Q: The target is an FMN-binding domain-containing protein from Bacteroidota, possibly a single domain of it: MKIKLFLLFSFGLSLNLFGQNNDTQKKFEQELHSYFRSGDLKKQEIVNSETKDKIFKLFLDNSFVGYAILASAKGRMDTFDFVIIYNSQKEIKLVKVLVYRSQHGQEITNKNWLKQFYKNTVQFVYGKDIQAISGATLSAKSITEKINTLNFVVSEISTF
The starting design is a 78-residue minibinder: SLRAEVRELRRRFRRFLRFYLENPSPEARDQAEREYRKLKRRAKRIRRRLRDREDPEVAEALNFIERLMRLFREKYRE

Structure prediction before any mutation:
């Protein structure tokens, strides 16, 4: 039986991911409870070998309601952390930056700018679908490409 | 397996999309159109094989890729 190999791989990934800021994890939990507001919210973590981001199936009052991902993207010098929430049809419903560590490019934390990701498209193109931000180009391109990648990752997750 | 074939189809579609976006010349567009047609034919073959099996995970994954293909054509019709 090859079950031992999968367990060791998952354990190693969990240890590496725990290097993230505890503040990030608290903000992620707070945002999930704020978004769903009421009801018994439960999450089931899904291990995916193609990303180090934390992926969860979400259940509200025992009904499947979608997915959340606690993700990191690379800015010029530092990473930043964000949450992305998908509905049960794998459409983006929320993108919010949780922790931004650089003194440059903070414009990508703007709620109205991030709402541009809430459309149904095959891929987001920085500078065409997503408004370019002078002074924040690296971070804005990075989160745009990260979201495109995460959309394909979510496509691999079975609702069953 | 069908599951592996859908994963390969997804990977090829992503490569196709990157190529399409990075290469706007008429010659590159012709090459991209040929690849797109190959991906659609492969998706149709997988769909036919699913009719003989009950595999909702593969069906869900195939539905997603077919939706992306439709969205691609709608966005980049010209």
């Amino acid at each position: 039986m090859k079950i031992k190999l999968f367990l060791l791989f998952s354990f190693g990934l969990s240890l590496n991911l725990f290097g993230q800021n505890n503040d990030t994890q608290k903000k992620f939990e707070q945002e999930l409870h704020s978004y769903f507001r009421s009801g018994d919210l439960k999450k089931q973590e899904i291990v995916n070998s193609e990303t180090k981001d934390k992926i969860f199936k979400l259940f509200l009052d025992n009904s499947f309601v979608g997915y959340a991902i606690l993700a990191s993207a690379k800015g010029r010098m530092d990473t930043f952390d964000f949450v992305i929430i998908y509905n049960s049809q794998k459409e983006i419903k929320l993108v919010k930056v949780l922790v931004y560590r650089s003194q440059h490019g903070q414009e990508i934390t703007n709620k109205n700018w991030l709402k541009q990701f809430y459309k149904n498209t095959v891929q987001f193109v920085y500078g065409k679908d997503i408004q370019a931000i002078s002074g924040a180009t690296l971070s804005a391109k990075s989160i745009t490409e990260k979201i495109n990648t995460l959309n394909f990752v979510v496509s691999e997750i079975s609702t069953f | 397996s069908l599951r592996a074939e859908v994963r390969e189809l997804r990977r090829r579609f992503r490569r196709f999309l990157r190529f399409y976006l990075e290469n706007p010349s008429p010659e590159a567009r012709d090459q991209a159109e040929r690849e797109y047609r190959k991906l659609k034919r492969r998706a149709k073959r997988i769909r036919r094989r699913l009719r003989d099996r009950e595999d909702p995970e593969v069906a869900e994954a195939l539905n997603f890729i077919e939706r992306l293909m439709r969205l691609f054509r709608e966005k980049y019709r010209e």
How does it sit?

A: All structures and binding outcomes here are computed predictions, not measurements. On binder helix 1, Arg10 forms a salt bridge with target Glu156, while Phe13, Arg14, Leu17 and Leu21 cover a largely hydrophobic patch around target Val122, Val125 and Phe152. On helix 3, Leu68, Leu71 and Phe72 meet target Val122, and Glu60, Arg67 and Lys75 pair with target Lys90, Glu91 and Asp129, respectively. This design is the first incumbent, the best so far, on which the next variant is built.

Q: Would Leu17Thr/Glu60Arg be a step backward for this binder?

A: Yes, predicted binding worsens greatly. Leu17 rests on target Val122 and Gln123, and Glu60 holds target Lys90 and Thr159. The variant has no reliable pose, but threonine offers less hydrophobic surface and arginine may repel that lysine.

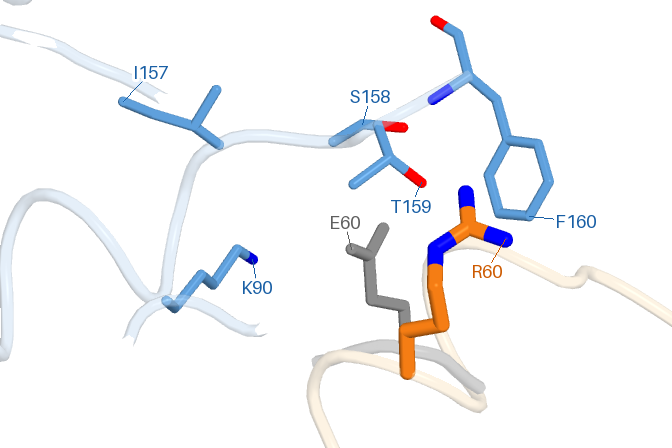
Glu60Arg overlaid on the earlier pose near target Lys90 and Thr159, with the old side chain gray, the new orange and target residues blue. Each close-up shows one of several predicted models, with close polar atoms joined by dashes; the text counts only contacts that most of the models share.

Q: Compared with the incumbent, does Arg14Val/Leu71Gln improve binding?

A: Yes, predicted binding improves greatly, making this the incumbent. Val14 keeps arginine's contact with target Phe152 and adds Ser155 and Glu156. Gln71 leaves target Val122 but stays against Asn120 and Thr121, polar neighbours that plausibly suit an amide. The pose shifts: binder Phe13 disengages, Arg7 reaches target Phe160, and Arg18 pairs with target Glu50. Neither replacement can be credited alone.

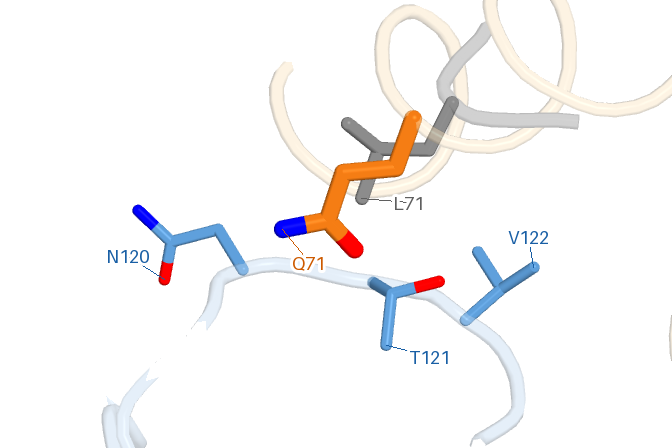
Leu71Gln beside target Asn120, Thr121 and Val122.

Q: What is the predicted consequence of Val58Phe/Gln71Met?

A: Decline. It is steep, leaving no dependable pose. On helix 3, Val58 touches target Phe160, where a phenyl ring may be too bulky, and methionine removes the amide beside target Asn120 and Thr121.

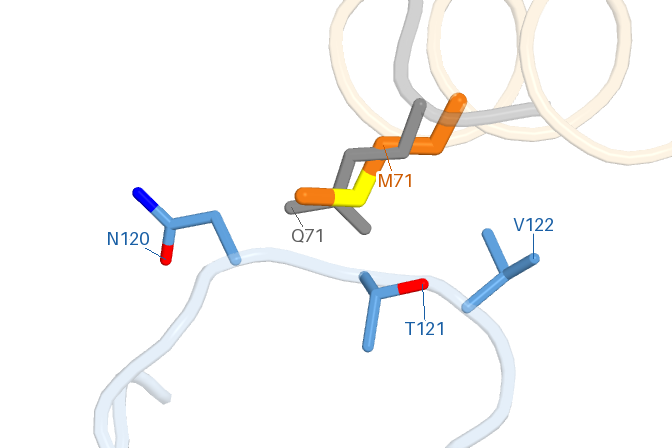
Gln71Met overlaid on the earlier pose near target Asn120 and Thr121.

Q: With Arg18Phe/Phe72Leu, is binding tightened or loosened?

A: Much loosened, by the look of the prediction. Arg18 lies on target Phe152 and forms salt bridges with target Glu50 and Glu156, whereas Phe72 only grazes target Val122. The variant's placement is uncertain, but the missing charge is a reasonable suspect.

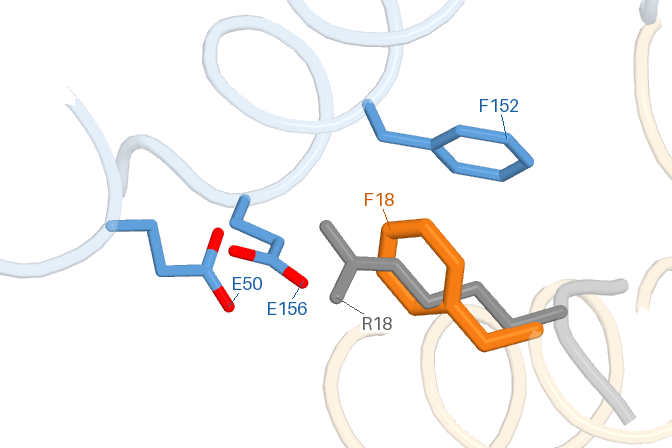
Arg18Phe overlaid on the earlier pose near target Glu50, Phe152 and Glu156.

Q: Is Arg3Leu/Lys75Arg affinity-enhancing, affinity-reducing or affinity-neutral?

A: Strongly affinity-reducing, as modelled. At the start of helix 1, Leu3 loses arginine's contact with target Phe160. In a shifted pose, Arg75 keeps the salt bridge to target Asp129 but gives up lysine's hydrogen bond to the Gln123 backbone and approaches target Lys128, which may repel it.

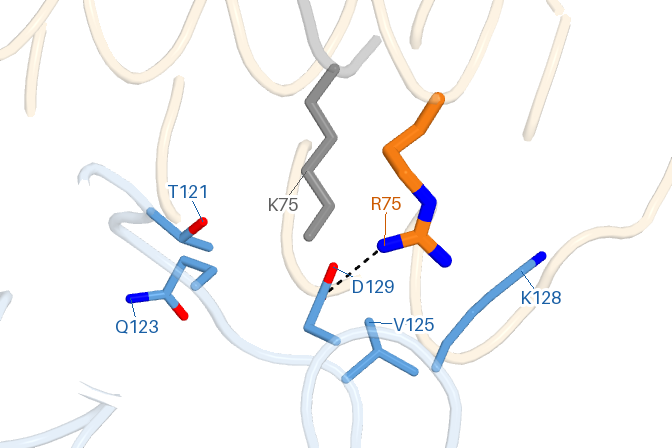
Lys75Arg beside target Gln123, Lys128 and Asp129.

Q: Would Arg7Lys/Phe72Tyr be a step backward?

A: Yes, expected binding falls sharply. Arg7 leans on target Phe160, and Phe72 skims target Val122. Both replacements are conservative, and without a trustworthy new pose the contacts do not explain the loss.

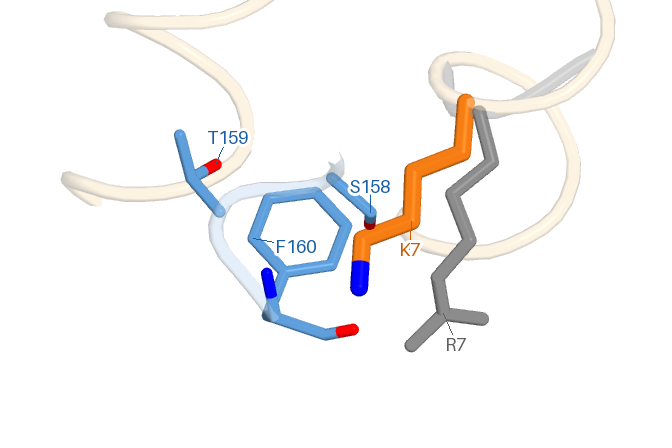
Arg7Lys overlaid on the earlier pose near target Ser158 and Phe160.

Q: Does Arg10Asp/Val14Gln bind better than the incumbent?

A: No, computed binding declines badly, and no clear pose emerges. Arg10 donates a hydrogen bond to the backbone of target Glu156; aspartate cannot, and may be repelled by that glutamate. Glutamine also puts a longer, polar group where Val14 fits against target Phe152.

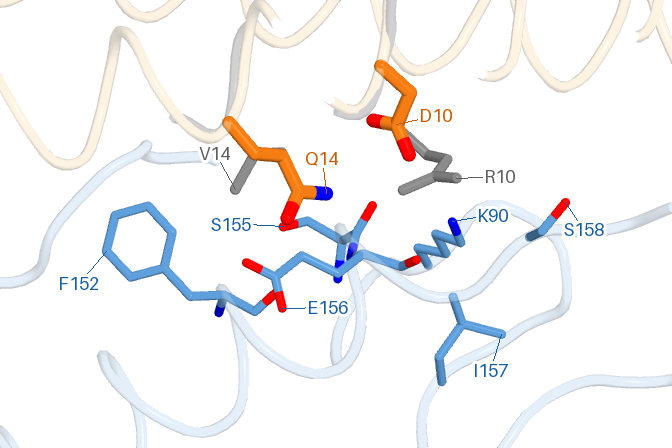
Arg10Asp/Val14Gln overlaid on the earlier pose near target Phe152, Ser155 and Glu156.

Q: What verdict describes the prediction for Arg3Tyr/Arg18Phe?

A: Decline. The drop is large and the pose unresolved. Tyrosine alters the contact with target Phe160, and phenylalanine again removes Arg18's salt bridges. The repetition suggests that the charge matters, though neither variant isolates it.

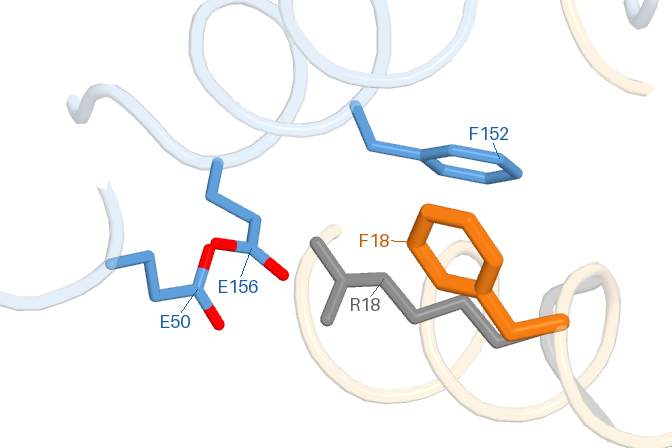
Arg18Phe overlaid on the earlier pose beside target Glu50 and Glu156.

Q: Does Leu17Phe/Arg67Lys tighten or loosen binding?

A: It is predicted to loosen it considerably. The binder sits differently: Phe17 meets target Gln123, whereas leucine covers Val122 and Phe152. Lys67 trades arginine's hold on target Glu91 and the Gln89 backbone for Asn120 and Val122. Perhaps the larger ring or the shorter basic side chain fits the incumbent's pose poorly.

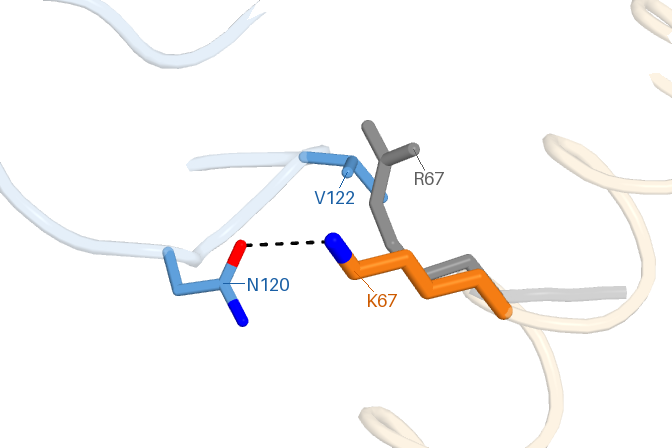
Arg67Lys near target Asn120 and Val122, with the old binder overlaid on the new pose.

Q: How would you categorise Arg7Ile/Leu17Val for affinity?

A: Heavily affinity-reducing in the prediction, with no settled pose. Both helix 1 positions receive shorter, beta-branched side chains, which may fail to reach target Phe160 from position 7 and target Val122 and Phe152 from position 17.

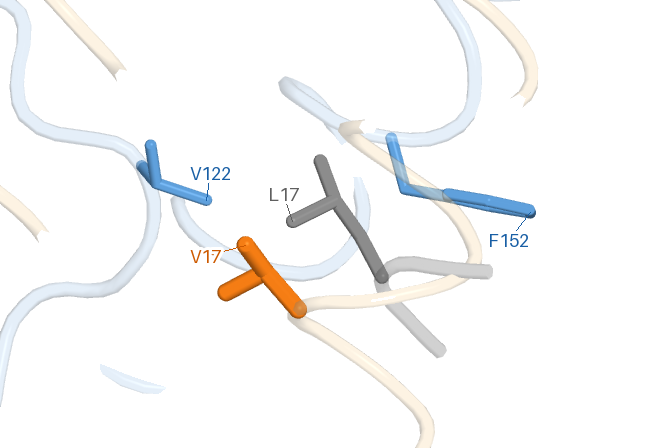
Leu17Val beside target Val122 and Phe152.

Q: Would Arg3Glu/Val58Ala set this binder back?

A: Yes, modelled binding is far weaker. Arg3 and Val58 both touch target Phe160. The variant adopts another pose, where Ala58 has no stable partner and Glu3 lies near target Glu156, suggesting both lost packing and charge repulsion.

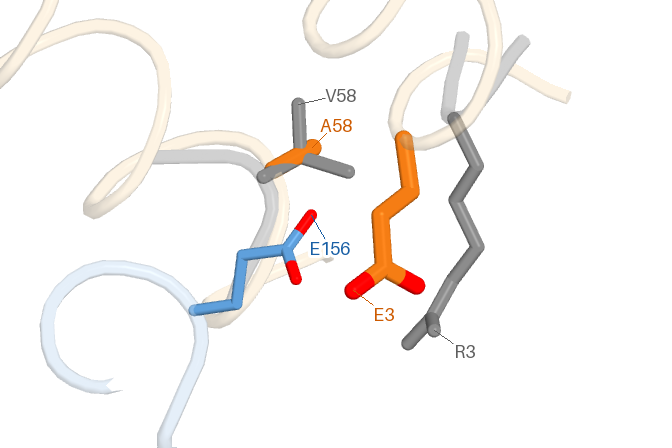
Arg3Glu/Val58Ala with target Glu156, the old binder overlaid on the new pose.

Q: Against the incumbent, does Lys75Glu/Tyr76Phe improve binding?

A: No, predicted binding drops steeply, and the binder cannot be placed with confidence. Glutamate reverses the charge facing target Asp129. Its neighbour Tyr76 rests on target Val122 and hydrogen-bonds to Gln123, a bond probably lost along with the hydroxyl.

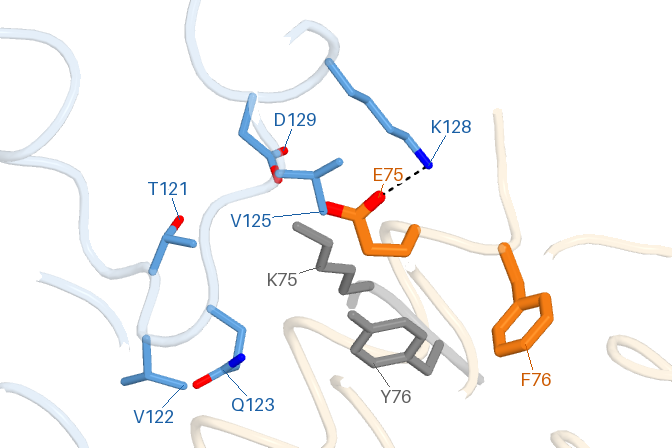
Lys75Glu/Tyr76Phe beside target Val122, Gln123 and Asp129.

Q: What is expected of Phe64Arg/Lys75Arg?

A: Decline. It is severe, with no convincing pose. Phe64, midway along helix 3, lies against target Lys90 and Ser155, so arginine there may meet a like charge. Arg75 may again forfeit the bond to target Gln123.

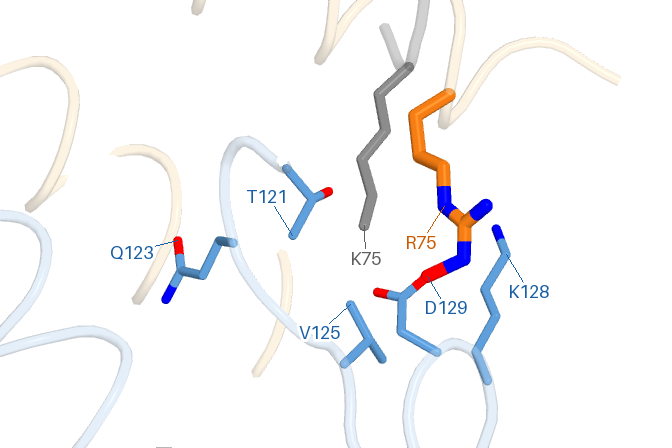
Lys75Arg among target Gln123, Lys128 and Asp129.

Q: With Phe64Tyr/Gln71Gly, is binding tightened or loosened?

A: Seemingly neither in the prediction, so the incumbent stays. Tyr64 preserves the ring's packing against target Lys90 and Ser155. Gly71 gives up target Asn120 and Thr121 and only brushes Val122. Binder Arg67 picks up Asn120, while Tyr76 loses its bond to target Gln123. The Gln71 side chain thus appears dispensable, at least alongside Tyr64.

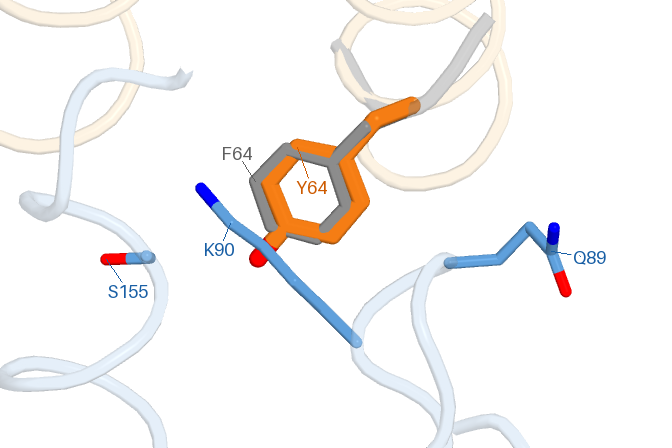
Phe64Tyr beside target Gln89, Lys90 and Ser155.

Q: Which affinity category fits Arg18Pro/Leu21Lys?

A: Affinity-reducing, by a wide computed margin. No firm pose results. Proline removes Arg18's salt bridges and probably distorts helix 1, while lysine brings a charge to where Leu21 covers target Gln123 and Phe152.

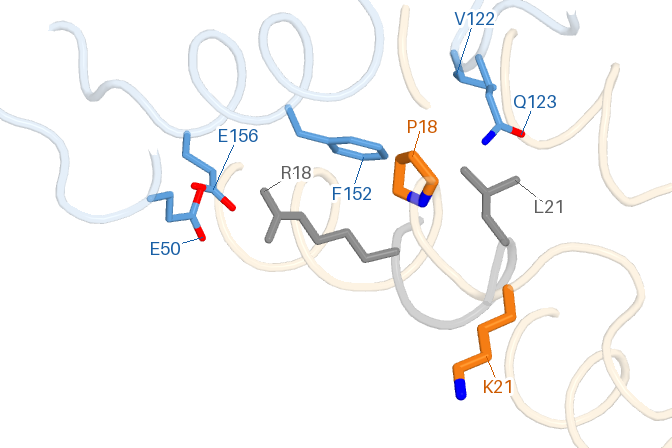
Arg18Pro/Leu21Lys overlaid on the earlier pose near target Glu50, Gln123 and Phe152.

Q: Would Arg7Lys/Arg10Asn be a step backward?

A: No, a predicted step forward, and it becomes the incumbent. Lys7 keeps the packing on target Phe160 and adds a hydrogen bond to its backbone. Asn10 bonds to the backbone of target Ser155, where arginine uses that of Glu156. These bonds may outweigh Arg18's lost salt bridge to Glu156. Since Lys7 is acceptable here, Phe72Tyr may explain the earlier loss, unless Lys7 depends on Asn10.

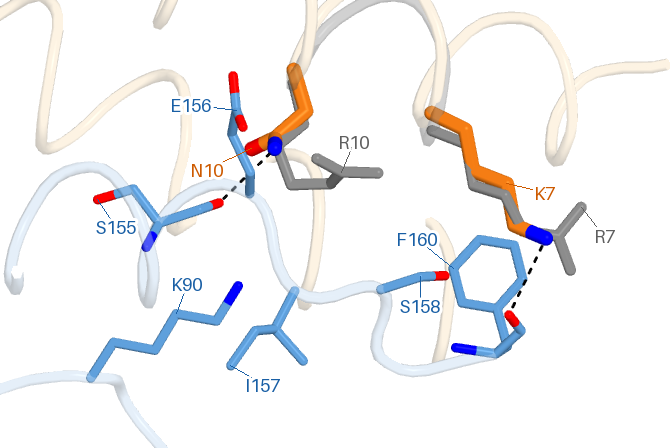
Arg7Lys/Arg10Asn beside target Ser155, Glu156 and Phe160.

Q: Does Leu68Lys/Phe72Met improve on that incumbent?

A: No, modelled binding declines greatly. Both helix 3 positions make only glancing contact around target Val122, before and after. The harm may be indirect: binder Tyr76 loses target Val122 and Gln123, and a new salt bridge from Glu78 to target Lys128 apparently fails to compensate.

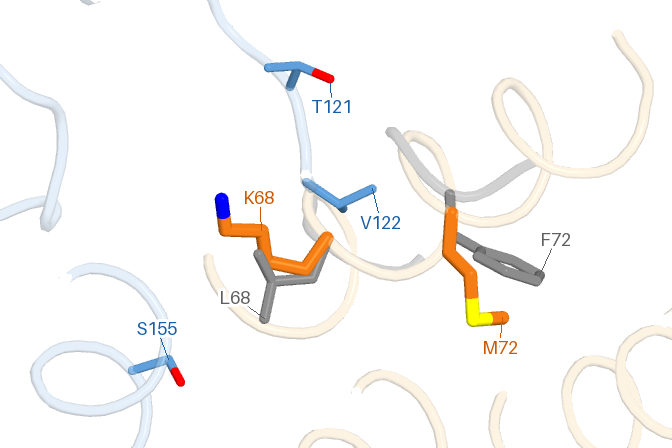
Leu68Lys/Phe72Met near target Thr121, Val122 and Ser155.

Q: What verdict sums up predicted binding for Leu21Val/Glu54Pro?

A: Improvement. Both replacements are carried forward. Val21 retains leucine's contacts with target Gln123 and Phe152, while Lys75 gains target Val122 and Leu17 leaves Phe152. Position 54 lies in a loop, with no lasting target contact either way. Proline might stiffen that loop, but the contacts do not clearly explain the gain.

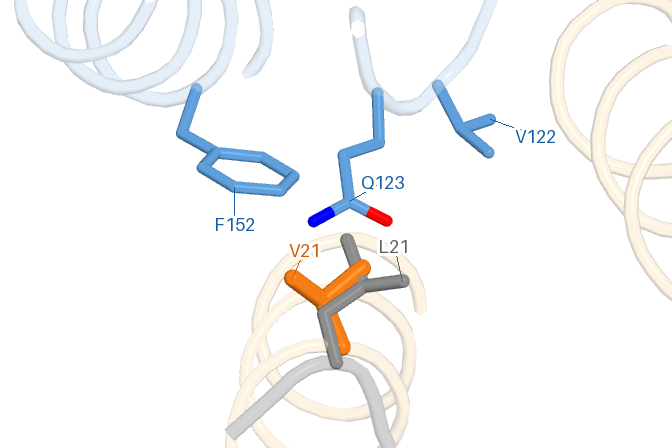
Leu21Val beside target Val122, Gln123 and Phe152.

Q: Which design is best overall?

A: The one carrying Arg7Lys/Arg10Asn/Arg14Val/Leu21Val/Glu54Pro/Leu71Gln, which has a confidently modelled interface and far better predicted binding than the start: SLRAEVKELNRRFVRFLRFYVENPSPEARDQAEREYRKLKRRAKRIRRRLRDRPDPEVAEALNFIERLMRQFREKYRE

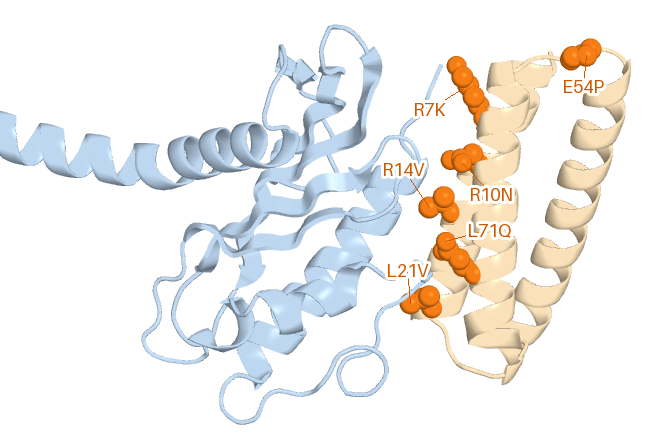
The whole final complex, target pale blue and binder pale orange, with side chains that differ from the start as orange spheres.

Q: What does this target want from a binder?

A: On helix 1, the predictions favor aliphatic side chains, Val14, Leu17 and Val21, over the target's Val122 and Phe152 patch. Around them, they favor hydrogen-bond donors, Lys7 and Asn10, for the target backbone at Phe160 and Ser155, with Arg3 against Phe160 and a positive Arg18 facing target Glu50.

On helix 3, they favor an aromatic ring at 64, glutamine or possibly glycine at 71, Arg67 and Lys75 opposite target Glu91 and Asp129, and Tyr76 against target Val122 and Gln123.

Because replacements come in pairs, individual preferences remain inferences. Still, the predictions argue against placing like charges near target Lys90, Lys128, Asp129 or Glu156, putting polar side chains at 14, 17 or 21, resizing Leu17 or removing Arg18's charge. They also favor keeping Phe72: its contact is slight, yet every variant replacing it fares far worse.